# A nanobody against a pyridoxamine 5'-phosphate oxidase domain protein

The nanobody covers a surface where two helices flank a strand, mixing exposed hydrophobic side chains with charged ones and accessible backbone. The target is a pyridoxamine 5'-phosphate oxidase N-terminal domain-containing protein from Methanocorpusculaceae. Every structure and outcome here is computed, with no binding measurement behind it.

Target: MALLTAELKEQIAKVGVCHLVTASKNGVPNAAPMGAIWVMDNDTIWIANNFMNKTMANIKENPKVSLLVWSRDIGNCFQMKGTAAVESGTADHKKMKELLDAKKPGLPGKELVKITVKEIFTCIPGPDAGKKL

Starting nanobody: EVQLVESGGGQVETGGSLRLSCQASGSLSSFNAMAWFRQRPGKEREFVATIRIRSDSTTYGSSVKGRFTISRDNAKSTVYLQMNSLKPEDTAVYYCYADIGSLHSWGQGTQVTVSS

Structure prediction before any mutation:
């Protein structure tokens, strides 16, 4: 069964901006909004490093990440937990720059942040709050 | 899932014009942007033009600026690429692309051949 169902993918698209949560090696958290984001398949999300600072520093020393999806418009809240890998100069990085040019030309696309989603949890208040999907 | 169907490709002489069309299977109002890319023989695929749906803002690749115009018709869920003053180096497969937030879709491509 696919982790990212068609419904979840459409909700991610509708939200537009997701919040990427990272932490340093010592556990100091950081959260930043990500608008240059793509769902590539059933467990893979790409994010462009246009202007990352603390986020990139965290990923380089701690690959564990969480991506929060929430808005009033989707009527849902969930978080995706997984690991991030950074790519520069690879075929996938070049493909991401194509996607970035179509989304908004002129952005640097310095690196590709490739997230492998491992687990998804609901954040909707109620009896199932925090339940693994 | 959004499907994109290109049409309007063909053969044309240098200096000629063609208009490509790309019809989407859904309303354009939900899209962030629609774009055209092309792949010339032996080259990597390259950006040609984009139109941002909400702002109606357009941007062009340097090799086509001033000669190509991207536009849209929301009622027909269609995006156009008007190509004027065509050159042999414009010969390529032209691909329609839709940016739908974090999702995206590519068309199958349409061949444009500019003869000298």
């Amino acid at each position: 069964m696919a982790l990212l169902t068609a419904e979840l993918k459409e909700q991610i698209a509708k939200v537009g901006v997701c919040h990427l949560v990272t932490a340093s090696k010592n556990g100091v958290p950081n959260a930043a909004p990500m608008g240059a984001i793509w769902v590539m398949d059933n467990d893979t999300i790409w994010i462009a490093n246009n202007f990352m600072n603390k986020t990139m520093a965290n990923i380089k020393e701690n690959p564990k990440v969480s991506l929060l999806v929430w808005s009033r418009d989707i009527g849902n809240c969930f978080q995706m937990k997984g690991t991030a890998a950074v790519e520069s100069g690879t075929a996938d990085h070049k493909k991401m720059k194509e996607l970035l040019d179509a989304k908004k030309p002129g952005l640097p696309g310095k690196e590709l942040v490739k997230i492998t989603v491992k687990e998804i949890f609901t954040c909707i208040p109620g009896p199932d709050a925090g339940k693994k999907l | 899932e959004v499907q994109l169907v290109e049409s309007g490709g063909g053969q044309v002489e240098t200096g000629g014009s063609l208009r490509l069309s790309c019809q989407a299977s859904g309303s354009l109002s939900s899209f962030n942007a629609m774009a055209w890319f092309r792949q010339r023989p032996g080259k990597e695929r390259e950006f040609v033009a984009t139109i941002r749906i909400r702002s109606d803002s357009t941007t062009y690749g340097s090799s086509v600026k001033g000669r190509f115009t991207i536009s849209r018709d929301n009622a027909k869920s269609t995006v156009y690429l008007q190509m004027n003053s065509l050159k042999p180096e414009d010969t390529a497969v032209y691909y329609c692309y839709a940016d739908i937030g974090s999702l995206h879709s590519w068309g199958q491509g349409t061949q444009v051949t500019v003869s000298s």

Numbering is sequential along each chain and follows no antibody scheme. The binder's CDR3 reaches the target's helical K9 and A13 and its I37–M40 stretch. The framework and all three CDRs meet the second helix at E98–K103, and CDR2 extends to the K104–P105 loop.

Mutations are always in the binder. Each candidate is built on and compared with the template, the best design so far.

## CDR2 and CDR3 along the second helix

R52Q/Y97F gives much higher predicted affinity and becomes the template. In CDR2, arginine sat near the like charge of target K104, whereas neutral glutamine hydrogen-bonds to the target's K103 backbone. In CDR3, phenylalanine keeps tyrosine's packing against target L99 and A102 without the hydroxyl. Relieved repulsion and a less polar ring could both contribute.

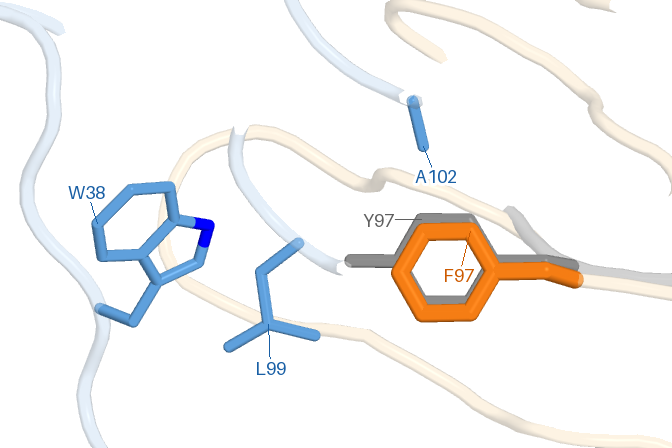
Y97F beside target W38, L99 and A102, with the old side chain gray, the new one orange and target residues blue. These views use one predicted model apiece and draw its polar contacts as dashes; the description keeps to bonds found in a majority of the models.

With T50I/T59A/S102F, predicted affinity is much lower, and no reliable pose emerges. Both CDR2 threonines touched target P105, and binder T50 hydrogen-bonded to the target's A102 backbone. In CDR3, S102 bonded to the backbone of target A13 and V39. Lost hydroxyls or added bulk could be responsible.

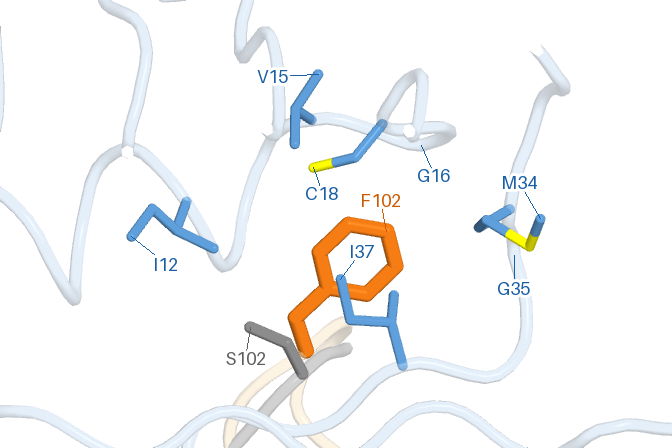
S102F among target I12, V15, M34 and I37.

N32D/D99N/S102A also has much lower predicted affinity and no dependable pose. CDR1's N32 only grazed target K103, but asparagine at binder 99 gives up the salt bridge to that lysine, and alanine lacks the serine hydroxyl. Their separate costs are unknown.

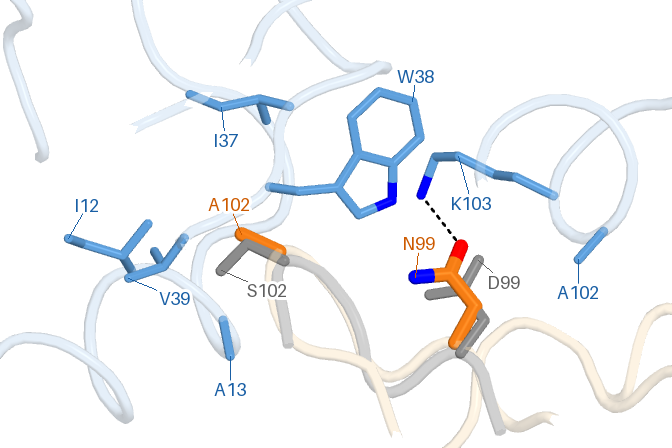
S102A and D99N near target A13, W38, V39 and K103.

T59Y yields higher predicted affinity and is carried forward. Threonine reached only target P105, while tyrosine lies against K104 too. A broad ring plausibly suits the proline and the lysine's hydrocarbon stem.

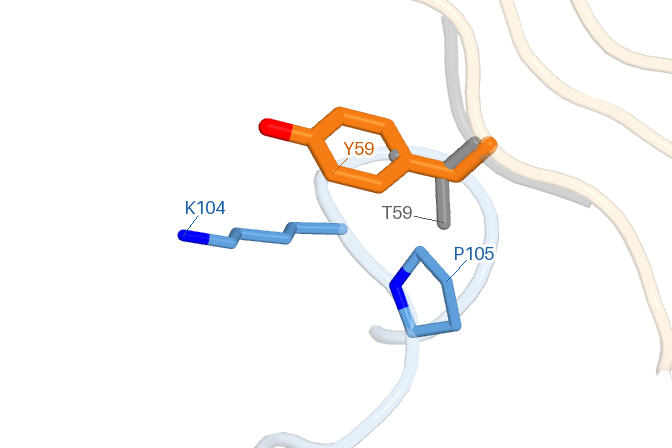
T59Y against target K104 and P105.

Predicted affinity is lower for the reversion F97Y. The ring still meets target L99 and A102, but contacts rearrange elsewhere, and binder R45 loses its salt bridge to target E98. The hydroxyl may fit this nonpolar patch poorly, which suggests that Y97F contributed to the first gain.

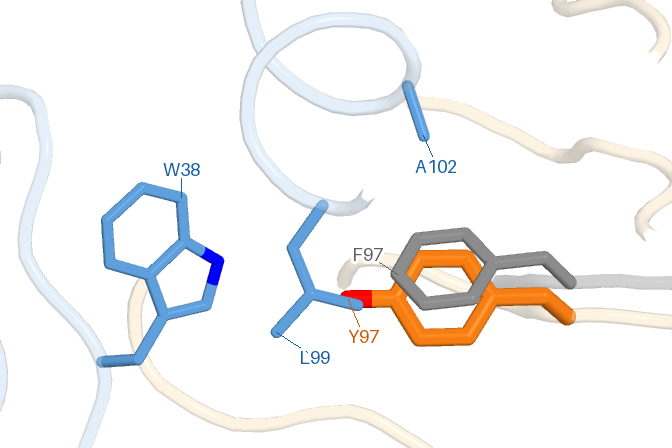
F97Y beside target W38, L99 and A102.

A33T leaves predicted affinity essentially unchanged, so the template stays. Where this CDR1 alanine hardly reached target A102, threonine bonds to its backbone and rests against target K103. Burying a hydroxyl may cost about what the new bond repays.

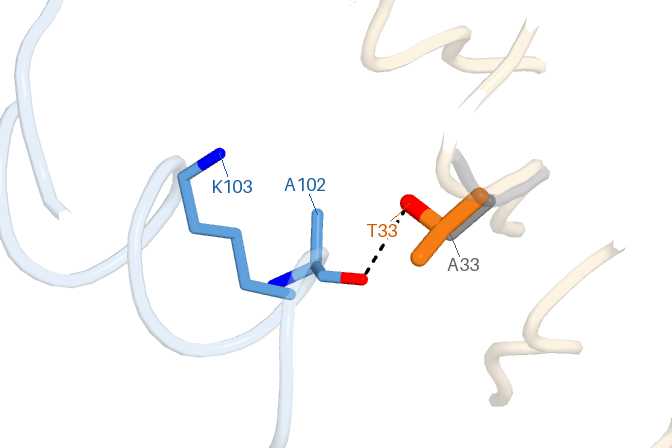
A33T next to target A102 and K103.

## CDR3 between the helices, and the CDR2 rim

For D56S/I100R/H104F, predicted affinity is higher, making this the new template. Binder position 56 has no persistent contact either way. Isoleucine at 100 only brushed target A13, whereas arginine forms a salt bridge with target E10. Phenylalanine at 104 keeps histidine's contacts with target M40 and L99 and adds W38, a hydrophobic cluster that should suit it. This candidate cannot apportion the gain.

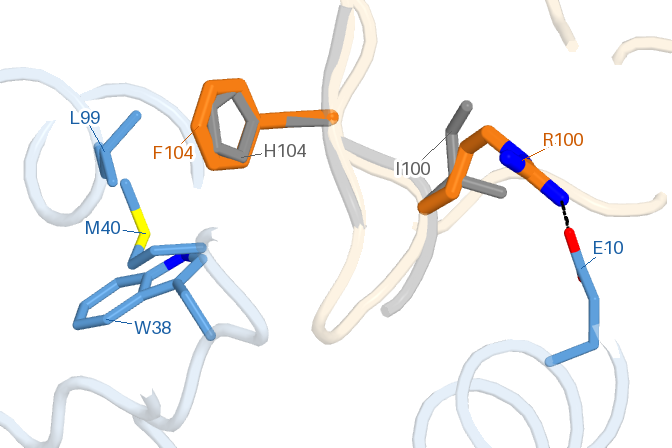
H104F and I100R with target E10, W38, M40 and L99.

R100S/F104L comes out lower in predicted affinity. Serine gives up the bridge to target E10, and leucine retains target M40 and L99 but misses W38. Binder D99 and G101 also release target K103, suggesting that the effect spreads through CDR3.

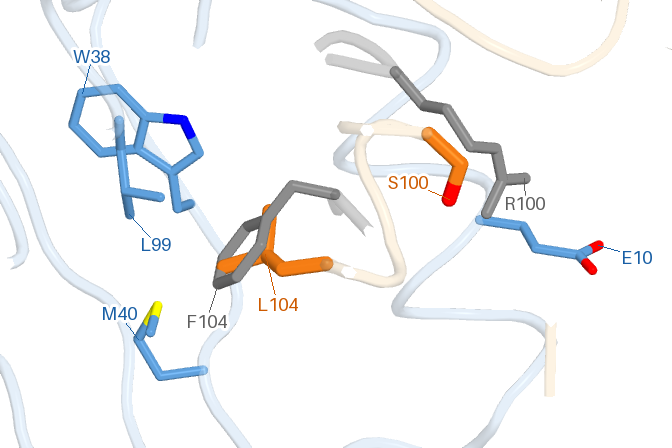
F104L and R100S with target E10, W38, M40 and L99.

Predicted affinity is lower with F31L/S57E/Y59T as well. Binder positions 31 and 57 make no lasting contact before or after, while threonine at 59 keeps target P105 and loses K104. Removing the ring is the likeliest cause, in line with the earlier T59Y result.

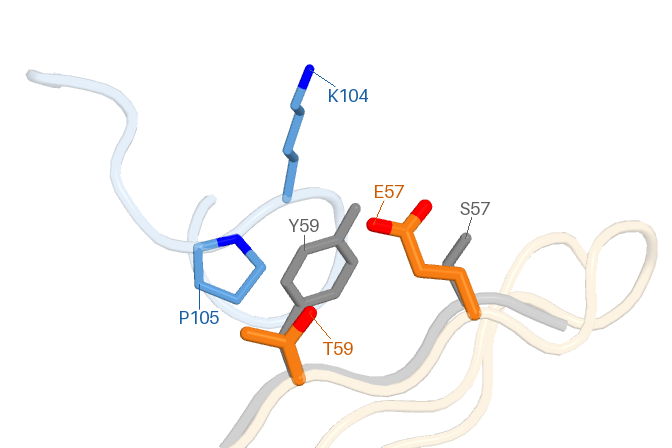
Y59T and S57E near target K104 and P105.

S102D/L103M has lower predicted affinity. Aspartate touches target K9 but loses serine's bonds to target A13 and V39. Methionine abandons leucine's packing on target K9, E10 and A13. The salt bridges from binder D99 and R100 disappear too, as though the loop tip no longer seats properly.

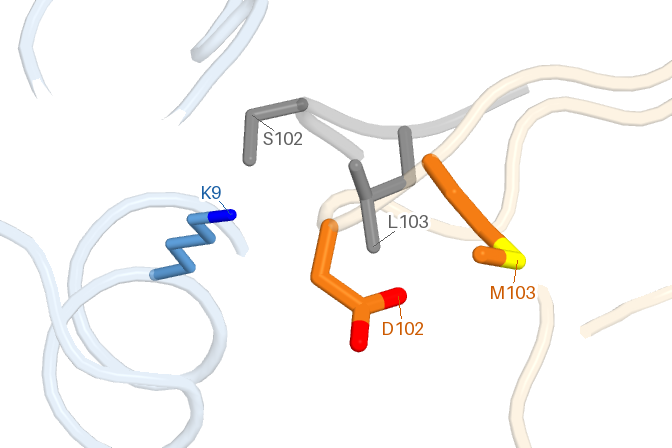
S102D and L103M near target K9, with the old binder overlaid on the new pose.

R100P/F104M brings much lower predicted affinity and a shifted pose. Proline loses the bridge to target E10 and may constrain the loop. Methionine leaves target W38 and M40, lying against K95 and L99 instead. Binder D99 and G101 again let go of target K103.

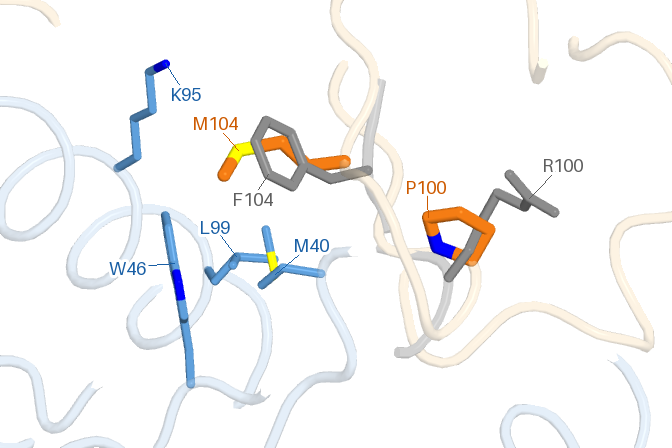
F104M and R100P with target M40, K95 and L99, the old binder overlaid on the new pose.

With D99V/F104W, predicted affinity is much lower and the binder cannot be placed with confidence. Valine cannot replace aspartate's salt bridge to target K103, and tryptophan may be too large for phenylalanine's place among target W38, M40 and L99. Either could explain the result.

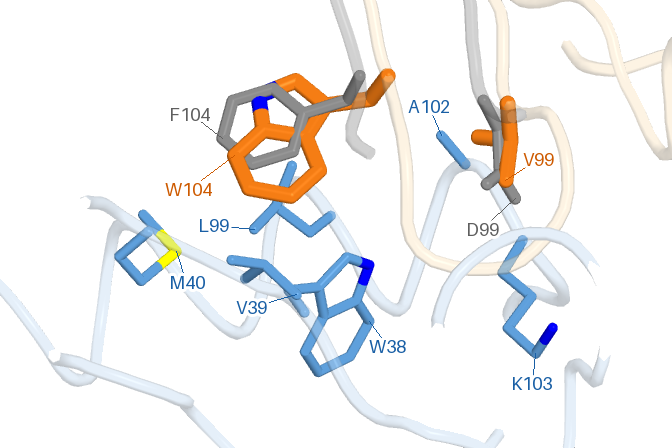
F104W and D99V with target W38, M40, L99 and K103.

Y59W is about level in predicted affinity and is not adopted. Tryptophan covers target K104 and P105 just as tyrosine does, so an aromatic face seems sufficient, with nothing gained from extra size.

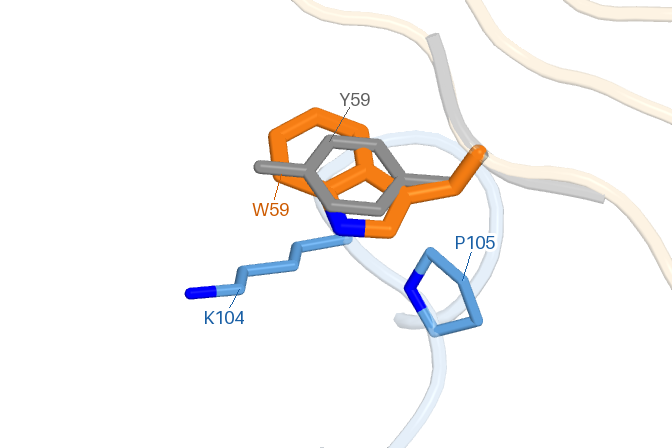
Y59W against target K104 and P105.

F104L alone gives much lower predicted affinity. Leucine keeps target M40 and L99 but loses W38, while binder D99 and G101 lose target K103. The phenyl ring may both fill this site and position the rest of CDR3. Since R100S/F104L suffered less, that pair offers no evidence that binder R100 is needed, and the contacts do not explain the difference.

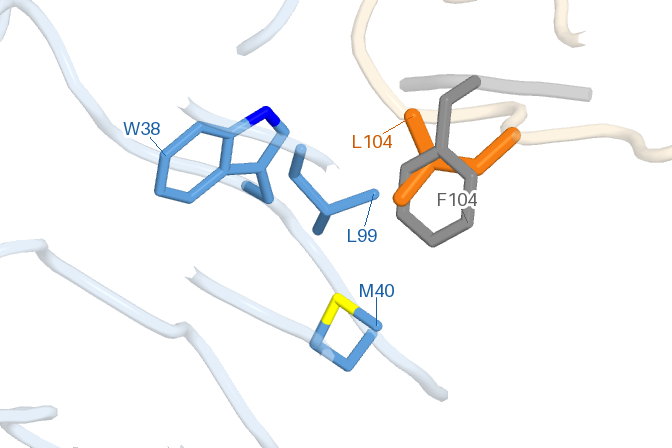
F104L beside target W38, M40 and L99.

## Backbone contacts and their neighbors

Predicted affinity is much lower for T50L, with no trustworthy pose. Threonine hydrogen-bonded to the target's A102 backbone, which leucine's side chain cannot do, and the extra bulk may crowd the helix end. The same problem could have affected the earlier candidate containing T50I.

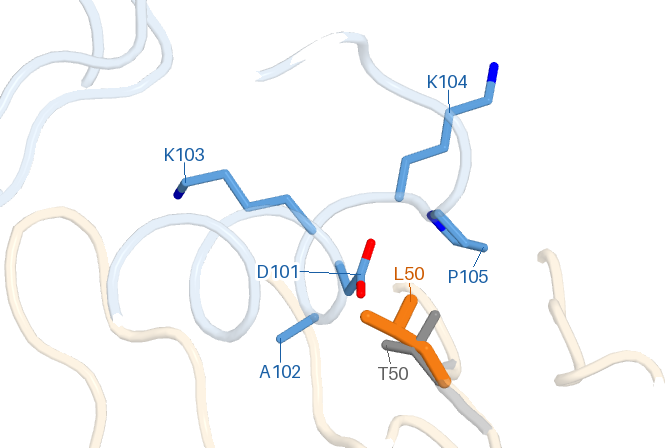
T50L near target A102, K103 and P105, with the variant overlaid on the earlier design's pose.

N32D/S102Y shows lower predicted affinity. Binder position 32 remains marginal, grazing target A13 instead of K103. Tyrosine spreads across target K9, E10, A13 and V39 but loses serine's hydrogen bonds, and the bridge from binder D99 to target K103 breaks. Broader packing apparently does not make up for those polar contacts.

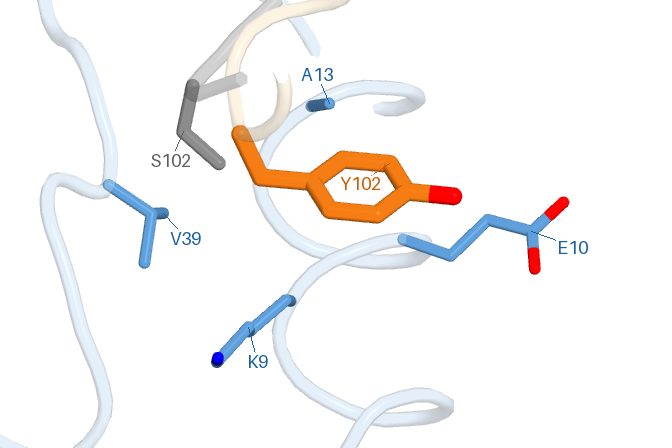
S102Y with target K9, E10, A13 and V39, the old binder overlaid on the new pose.

F97W/F104L is much lower in predicted affinity. Tryptophan adds target K103 to the L99 and A102 contacts, but binder A35 loses target A102 and binder R45 loses its bridge to target E98. Leucine does reach target W38 here, so that contact alone is evidently insufficient. F104L is already costly by itself, leaving tryptophan's effect uncertain.

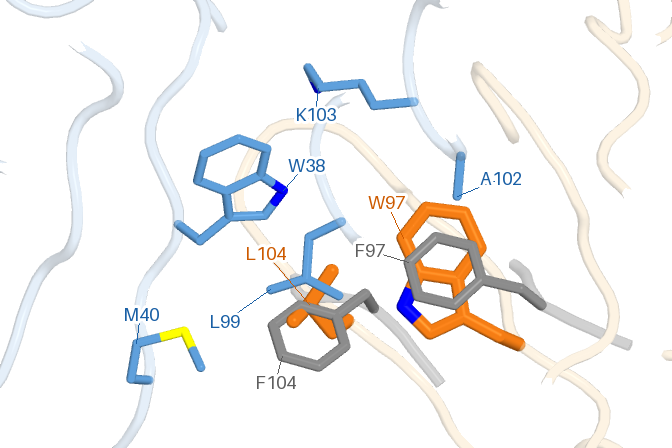
F104L and F97W with target W38, M40, L99, A102 and K103.

Y59T/D99F/S102A results in much lower predicted affinity. Threonine at 59 loses target K104 and P105. Phenylalanine lies against target A102 and K103 but cannot form aspartate's salt bridge. Alanine preserves the backbone pairing with target V39 yet loses the bond to A13. Binder T50 and Q52 also lose their hydrogen bonds, so the disruption is too widespread to assign to one mutation.

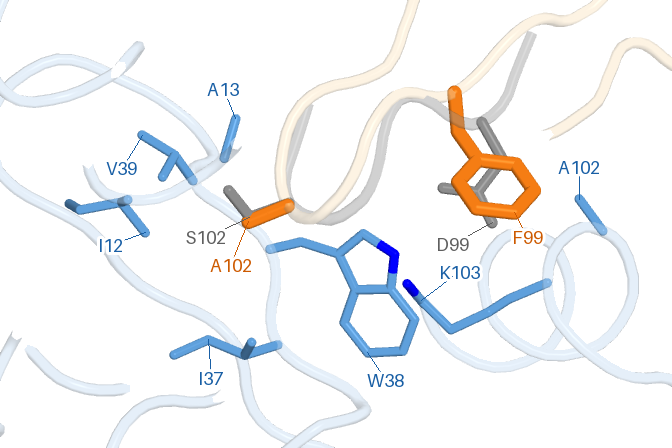
S102A and D99F near target A13, W38, V39, A102 and K103.

## What the target wants

The best design is the template established by D56S/I100R/H104F, which also carries R52Q/Y97F and T59Y. Its predicted affinity is much higher than the starting nanobody's, and its interface is modelled with confidence.

Final nanobody: EVQLVESGGGQVETGGSLRLSCQASGSLSSFNAMAWFRQRPGKEREFVATIQIRSSSTYYGSSVKGRFTISRDNAKSTVYLQMNSLKPEDTAVYYCFADRGSLFSWGQGTQVTVSS

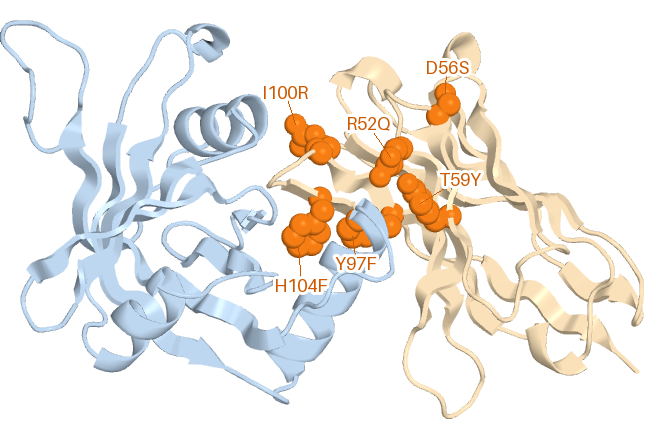
The whole final complex, with the target pale blue, the binder pale orange and side chains that differ from the start as orange spheres.

Single mutations give the firmest guidance. The predictions favor phenylalanine at binder 104 for target W38, M40 and L99, and at binder 97 for target L99 and A102. They favor tyrosine or tryptophan at binder 59 over target K104 and P105, and a small hydrogen-bonding threonine at binder 50 for the target's A102 backbone.

Combined mutations support, less directly, keeping binder D99 paired with target K103, a small serine at binder 102 between target A13 and V39, and neutral Q52 near target K104. The model also pairs binder R100, R45 and E44 with target E10, E98 and K94 respectively, and packs binder L103 against the first helix, though none was tested alone.

The predictions argue against leucine at binder 50 or 104, a hydroxyl on the ring at 97 and, more tentatively, bulk or negative charge at 102. Above all, they favor leaving CDR3's hold on target K103 intact, since candidates that lose it consistently have lower predicted affinity.